Tuning a nanobody against a bacterial muconolactone isomerase domain protein

The starting design was a nanobody of 116 residues, modelled against a bacterial muconolactone isomerase domain-containing protein.

Target sequence: MLFYLQMRWNFEGRLSQDQLWDLEAKETEHAQETIDNGIVKGIWKVAGQRRVICVCDLPSAEELDRALMGRLPMHEYLEFEAIWPLRDYQGFAEDVKKHYRFEDENA

Starting nanobody: EVQLVESGGGLVQPGRSLTLSCAASGFTLDGYIMGWYRQAPGKQRELVAAIFLGSTNYADSVKGRFTISRDNAKNSIYLQMNSLRPEDTALYYCAAQGLLAYGAYWGQGTQVTVSS

All structures and effects described here came from computational assessment of the interface, with nothing measured in the lab. Residues are numbered sequentially along each chain, without an antibody numbering scheme.

The nanobody used all three of its binding loops. In CDR1, D30 formed a salt bridge with target R71. In CDR2, F52 lay against target I39, V40, L58 and L72, while L53 met target L58, A67 and R71. CDR3 set L99 and L100 among hydrophobic target residues, including I43, V52 and C54. The framework joined in too, with Y37, R45 and W106 gathered around target I35.

Each mutant was made from the current lead, meaning the best design up to that point, and compared with it.

1. D30->S, in CDR1, was predicted to impair binding. The aspartate had paired with the positive charge of target R71, whereas the short, neutral serine found no steady partner. Losing that salt bridge may explain the result, although contacts also shifted around binder Y32, F52 and Q97. The starting design remained the current lead.

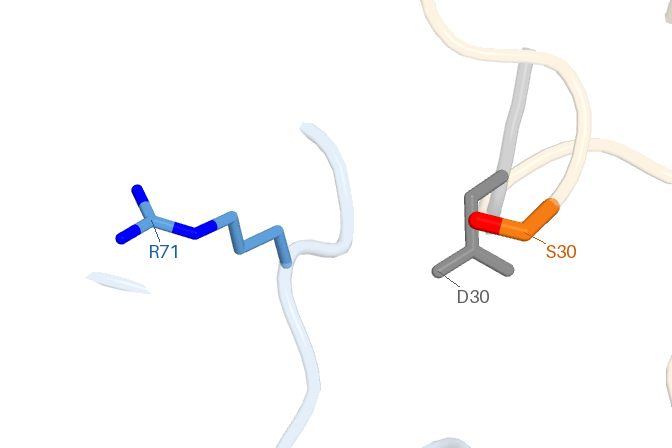
D30->S beside target R71, with the old side chain in gray, the new one in orange and the target in blue. Throughout, dashed lines are the polar contacts of just the one model drawn; the discussion ignores those that don't recur across predictions.

2. L53->F, in CDR2, was expected to give a stronger binder. Where leucine had touched target L58, A67 and R71, the ring rested against target R66 and A67, plausibly because a flat aromatic face suits an arginine side chain and an alanine methyl group. Binder G54 gained a backbone hydrogen bond to target E63, and binder Q97 bonded to target N37. The gain came even though binder D30 lost its salt bridge. This mutant became the current lead.

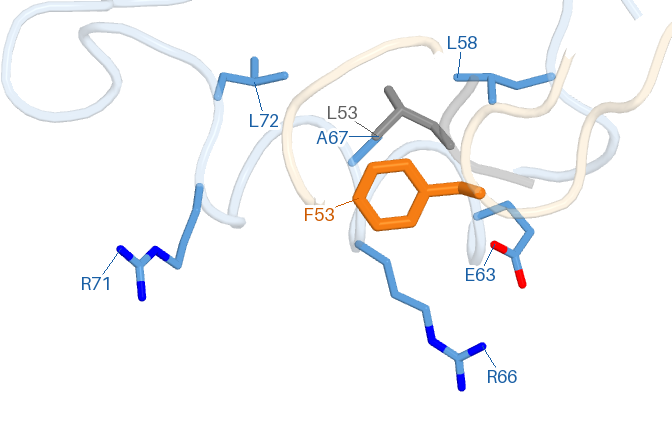
L53->F among target L58, E63, R66, A67, R71 and L72.

3. With F52->V, one position earlier in CDR2, predicted binding fell sharply. Phenylalanine had spanned target I39, L58 and A67, and valine kept only I39. The smaller side chain probably left much of this hydrophobic patch uncovered, so the change was dropped.

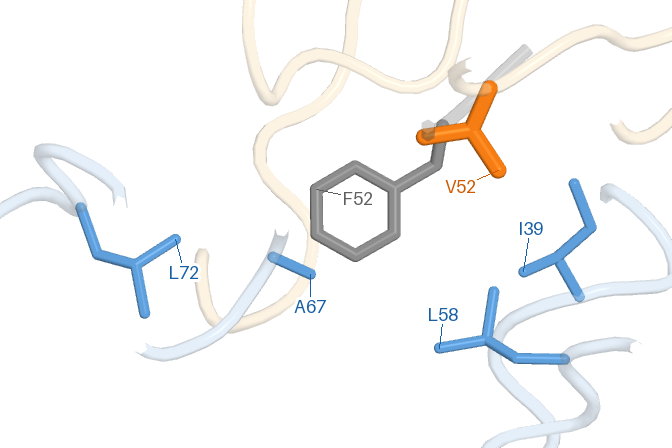
F52->V with target I39, L58, A67 and L72.

4. A50->Q, also in CDR2, was expected to make a much weaker binder. Alanine had fitted against target N37, but glutamine only grazed target N37 and I39. Binder L47 lost touch with target N37, and binder S55 lost its hold on target I39 and D57. This suggests that the longer side chain lacked room and disturbed its neighbours.

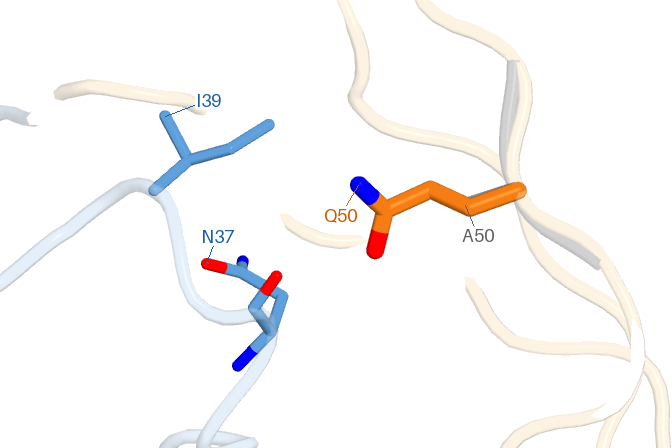
A50->Q near target N37 and I39, with the old binder overlaid on the new pose.

5. F53->M was predicted to impair binding severely. Methionine reached target R66 and A67 just as phenylalanine had, so the identity of the partners does not explain the drop. One possibility is that a flexible chain covered them less well than a rigid ring.

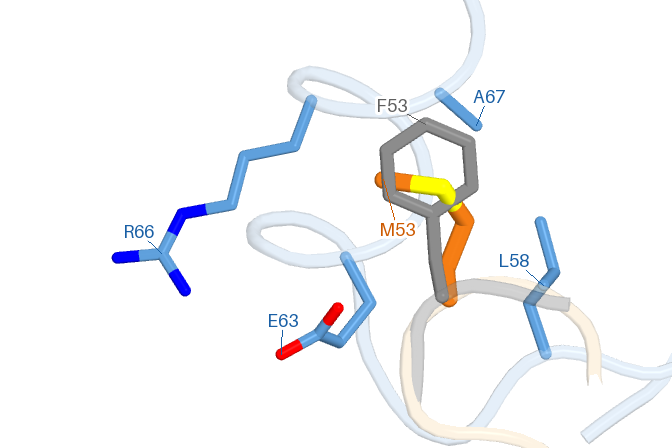
F53->M alongside target L58, E63, R66 and A67.

6. F53->I, at the same position, gave a far weaker predicted binder. Isoleucine touched target L58, E63 and A67 but left R66, and the hydrogen bond from binder G54 to target E63 disappeared. Being hydrophobic was apparently not enough here, and the current lead kept its phenylalanine.

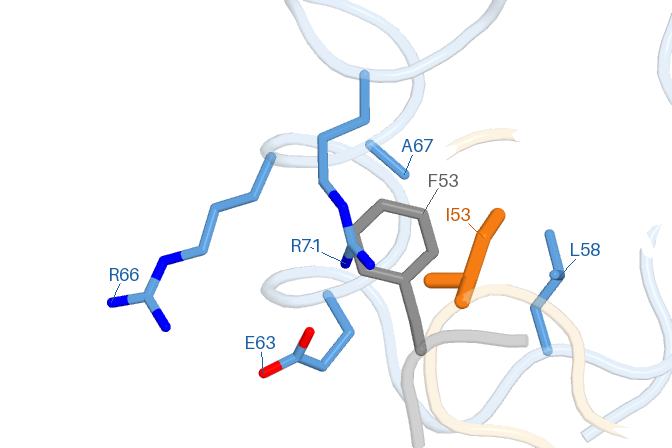
F53->I with target L58, E63, R66, A67 and R71.

7. Y105->F, in CDR3, left predicted binding about the same. Removing the hydroxyl cost a hydrogen bond to the backbone of target E27, while the ring stayed against target H30. That bond seemed to add little, perhaps because water could satisfy the same groups. The tyrosine was retained.

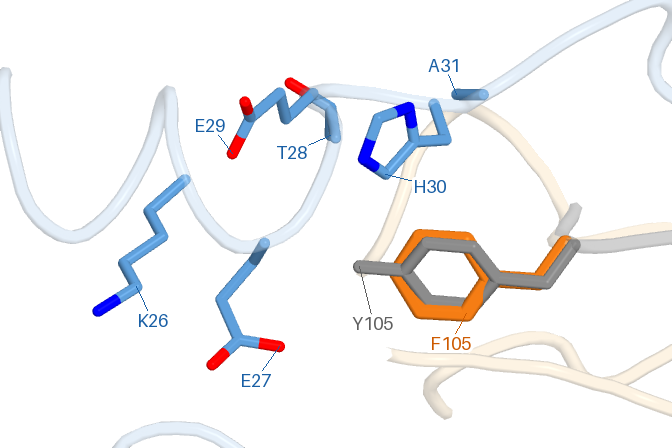
Y105->F beside the target stretch from K26 to A31.

8. L100->F, in CDR3, was predicted to improve binding. In the current lead, leucine had contacted target M7, I43, C54 and L78. Phenylalanine gave up target L78, kept the others and reached V52 and F80. These nonpolar residues come from the target's strands, and the larger ring probably filled the space between them more completely. This mutant, carrying both F53 and F100, became the current lead.

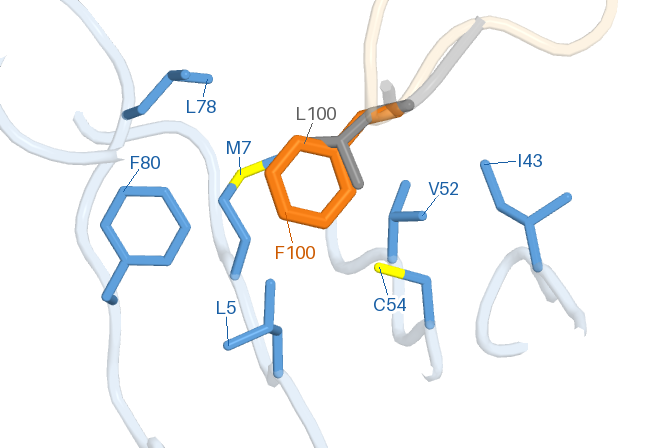
L100->F amid target L5, M7, I43, V52, C54, L78 and F80.

9. F53->L restored the original CDR2 residue and was expected to weaken binding greatly. Leucine lay against target L58, P59, E63 and A67 but missed R66. Binder F52 also lost target A67, and binder Y32 and G54 lost their hydrogen bonds. The ring at binder position 53 thus still seemed important with F100 in place.

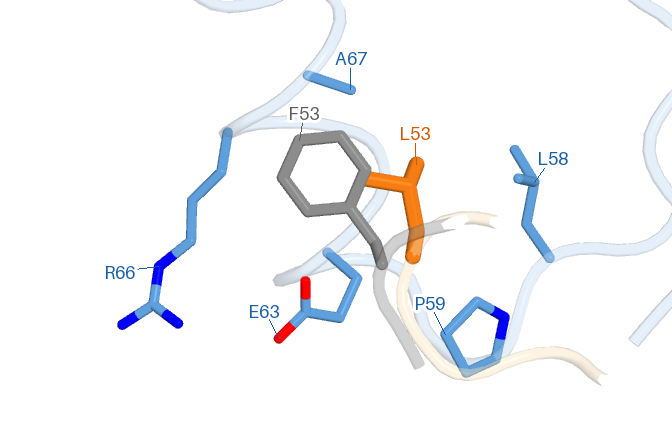
F53->L near target L58, P59, E63, R66 and A67.

10. G31->Y, in CDR1, made no clear difference to predicted binding. Glycine had only skimmed target R71, L72 and P73, whereas tyrosine settled against target A67, G70, R71 and L72. Losses elsewhere may have cancelled the benefit: binder F52 parted from target L72, and binder Y32 and Y105 gave up hydrogen bonds. The change was not carried forward.

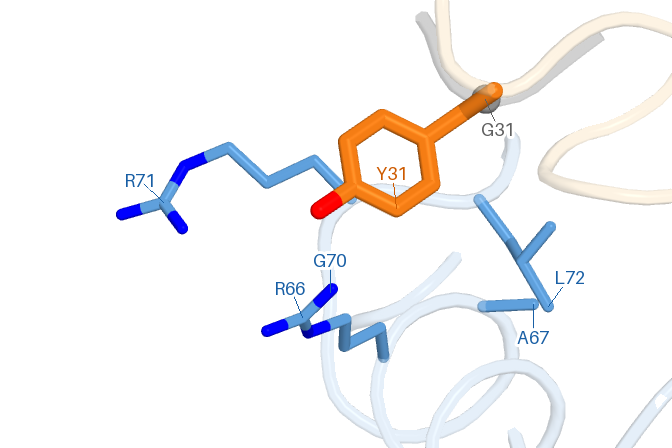
G31->Y with target R66, A67, G70, R71 and L72.

11. For F53->P, the prediction was a large loss of binding. Proline touched only target E63, leaving R66 and A67, and neighbouring binder G54 lost its backbone hydrogen bond. Besides removing the aromatic surface, proline restricts the backbone and may have distorted CDR2.

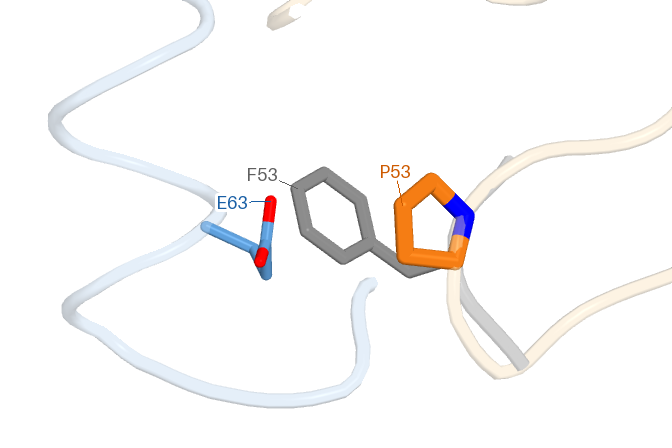
F53->P beside target E63, with the old binder overlaid on the new pose.

12. The F100->V mutant was expected to be a much weaker binder. Valine still reached target M7 but fell short of I43, V52, C54 and F80. Taken with the leucine result, this suggests that the site rewarded nonpolar bulk, with phenylalanine filling it best of the residues tried.

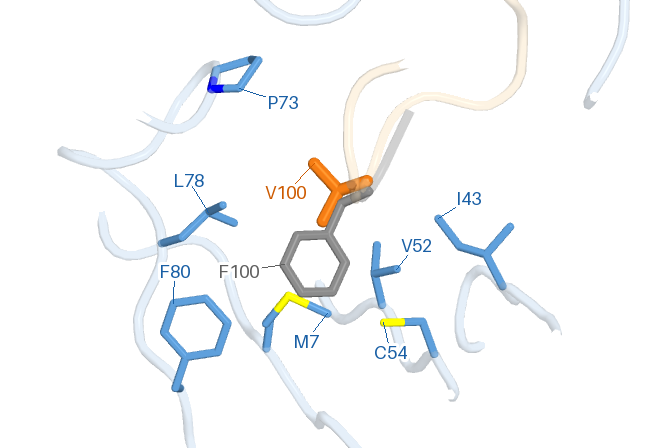
F100->V among target M7, I43, V52, C54, P73, L78 and F80.

13. A104->R, in CDR3, was predicted to impair binding. Alanine had made only glancing contact with target H30 and A31, and arginine added a hydrogen bond to the backbone of target I35. The contacts do not account for the decline, though it is notable that the new charge formed no salt bridge with this acidic target loop.

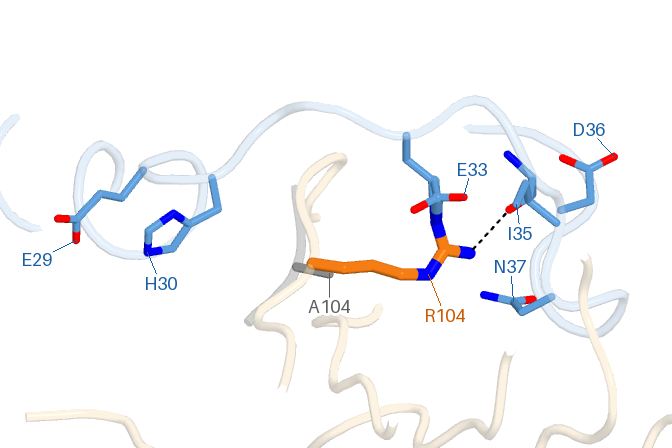
A104->R near target E29, H30, E33, I35, D36 and N37.

14. G54->V, in CDR2, brought a steep fall in predicted binding. Valine leaned against target P59 and E63, but the backbone hydrogen bond to E63 was gone, and binder S55 lost contact with target I39. Glycine allows backbone angles that valine adopts poorly, so the loop may have needed that freedom to sit properly.

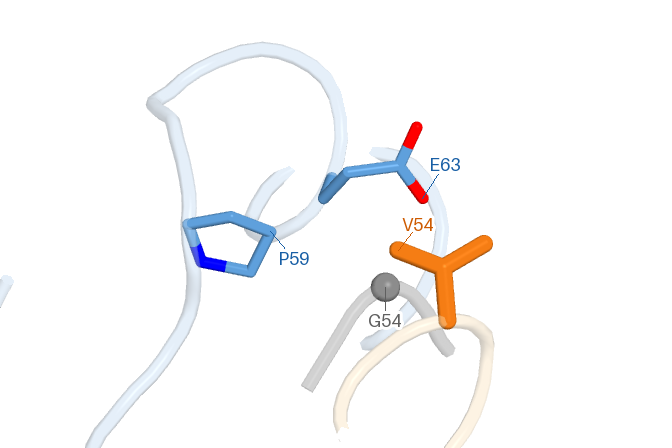
G54->V next to target P59 and E63.

15. S55->T, the next position in CDR2, was expected to yield a far weaker binder. Serine had touched target I39 and hydrogen bonded to the backbone of target D57. Threonine kept target I39 and added P59, but lost the bond despite having a hydroxyl of its own. Its extra methyl group may have been hard to accommodate.

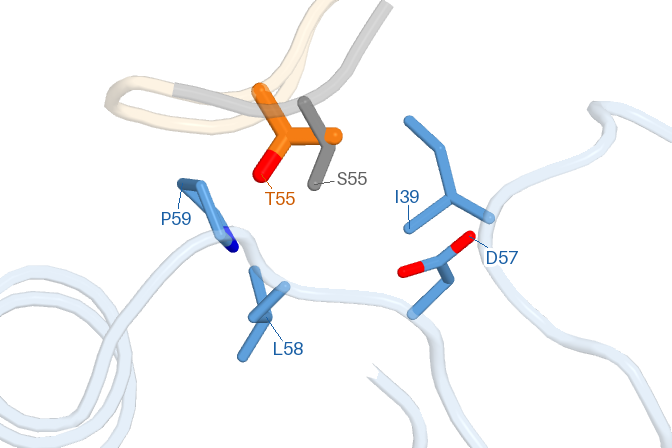
S55->T with target I39, D57, L58 and P59.

16. S55->I was predicted to impair binding heavily. Isoleucine spread across target I39, L58, P59 and E63, without the bond to the D57 backbone. Like threonine, it branches close to the main chain, so the wider contact may have reflected crowding more than a good fit.

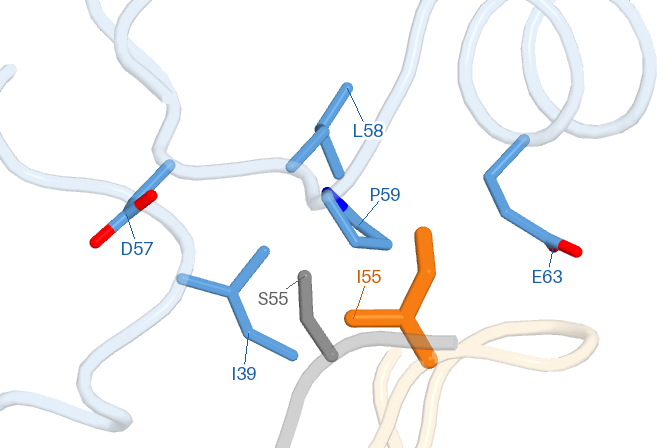
S55->I alongside target I39, D57, L58, P59 and E63.

17. With G31->L, in CDR1, the nanobody was expected to bind much more weakly. Leucine met target G70 and R71, while binder Y32 lost its bond to target E27, binder F52 lost target L72, and binder F100 lost target V52. Tyrosine had caused some of the same losses but had also covered target A67 and L72, so leucine perhaps offered less in return.

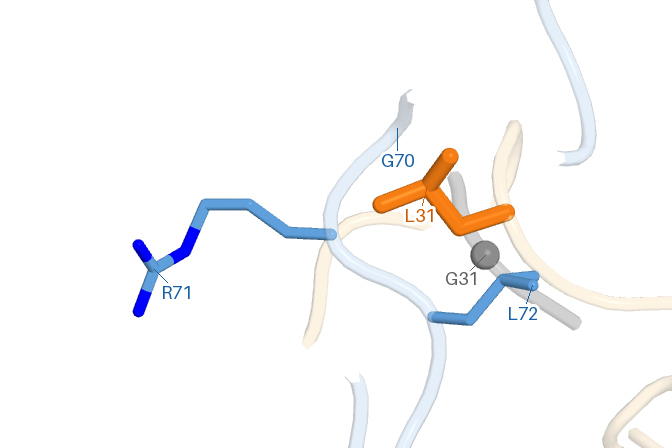
G31->L beside target G70, R71 and L72.

18. A104->K was predicted to leave binding essentially unchanged. Lysine replaced alanine's faint contacts with a hydrogen bond to the backbone of target I35. Arginine had done the same, so the contacts do not show why lysine was tolerated better. Alanine stayed in the current lead.

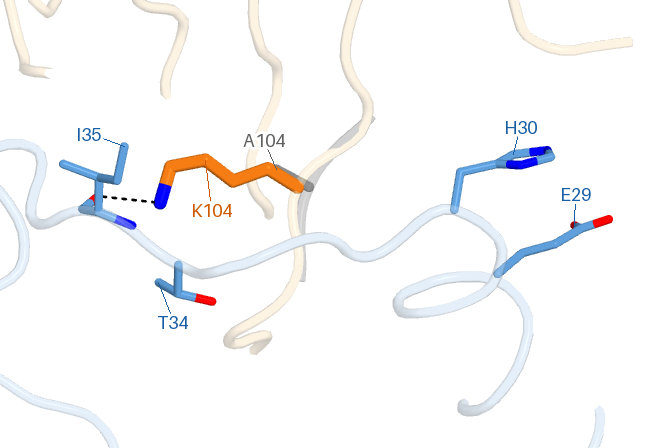
A104->K near target E29, H30, T34 and I35.

19. The S55->A mutant was expected to bind about as well as the current lead. Alanine nestled against target I39 and L58, although the hydrogen bond to target D57 was lost, as was the one from binder G54 to target E63. Neither bond therefore looked essential, which makes size or branching the likelier problem with threonine and isoleucine. Serine was kept.

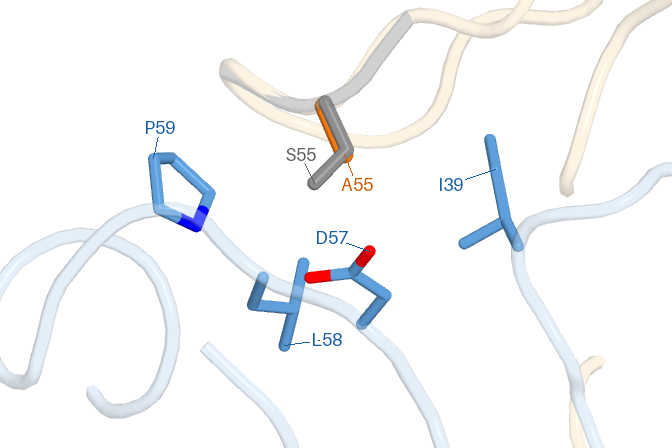
S55->A with target I39, D57, L58 and P59.

The best design overall was mutant 8, which carried L53->F/L100->F. It was predicted to bind better than the starting nanobody, and its interface was modelled with confidence.

Final nanobody: EVQLVESGGGLVQPGRSLTLSCAASGFTLDGYIMGWYRQAPGKQRELVAAIFFGSTNYADSVKGRFTISRDNAKNSIYLQMNSLRPEDTALYYCAAQGLFAYGAYWGQGTQVTVSS

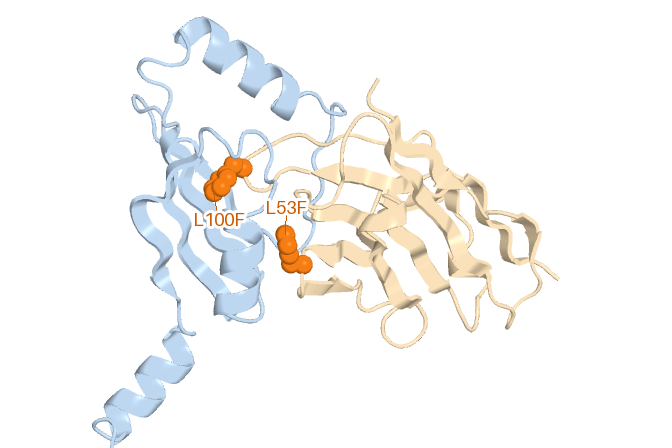
The whole final complex, with the target in pale blue, the binder in pale orange and the side chains from L53->F/L100->F as orange spheres.

Against this target, the predictions favored an interface carried by aromatic side chains. Binder F100 sat among target M7, I43, V52, C54 and F80, where smaller residues did worse. Binder F52 covered target I39, L58, A67 and L72, and valine was a poor substitute. Binder F53 rested on target R66 and A67, where leucine, isoleucine, methionine and proline all fell well short of the ring.

Polar contacts were a less dependable guide. The hydroxyls of binder S55 and Y105 could each be removed at little predicted cost, and a positive charge at binder position 104 brought no gain. Aspartate was preferred to serine at binder position 30 in the starting design, although its salt bridge was absent from the final model.

Around the CDR2 rings, the predictions favored small binder residues: alanine at 50, glycine at 54, and serine or alanine at 55. In CDR1, binder position 31 accepted glycine or tyrosine but not leucine. The modelled preference was thus to keep phenylalanine at binder positions 52, 53 and 100, and to avoid long or branched side chains at 50, 54 and 55, even when they appear to touch more of the target.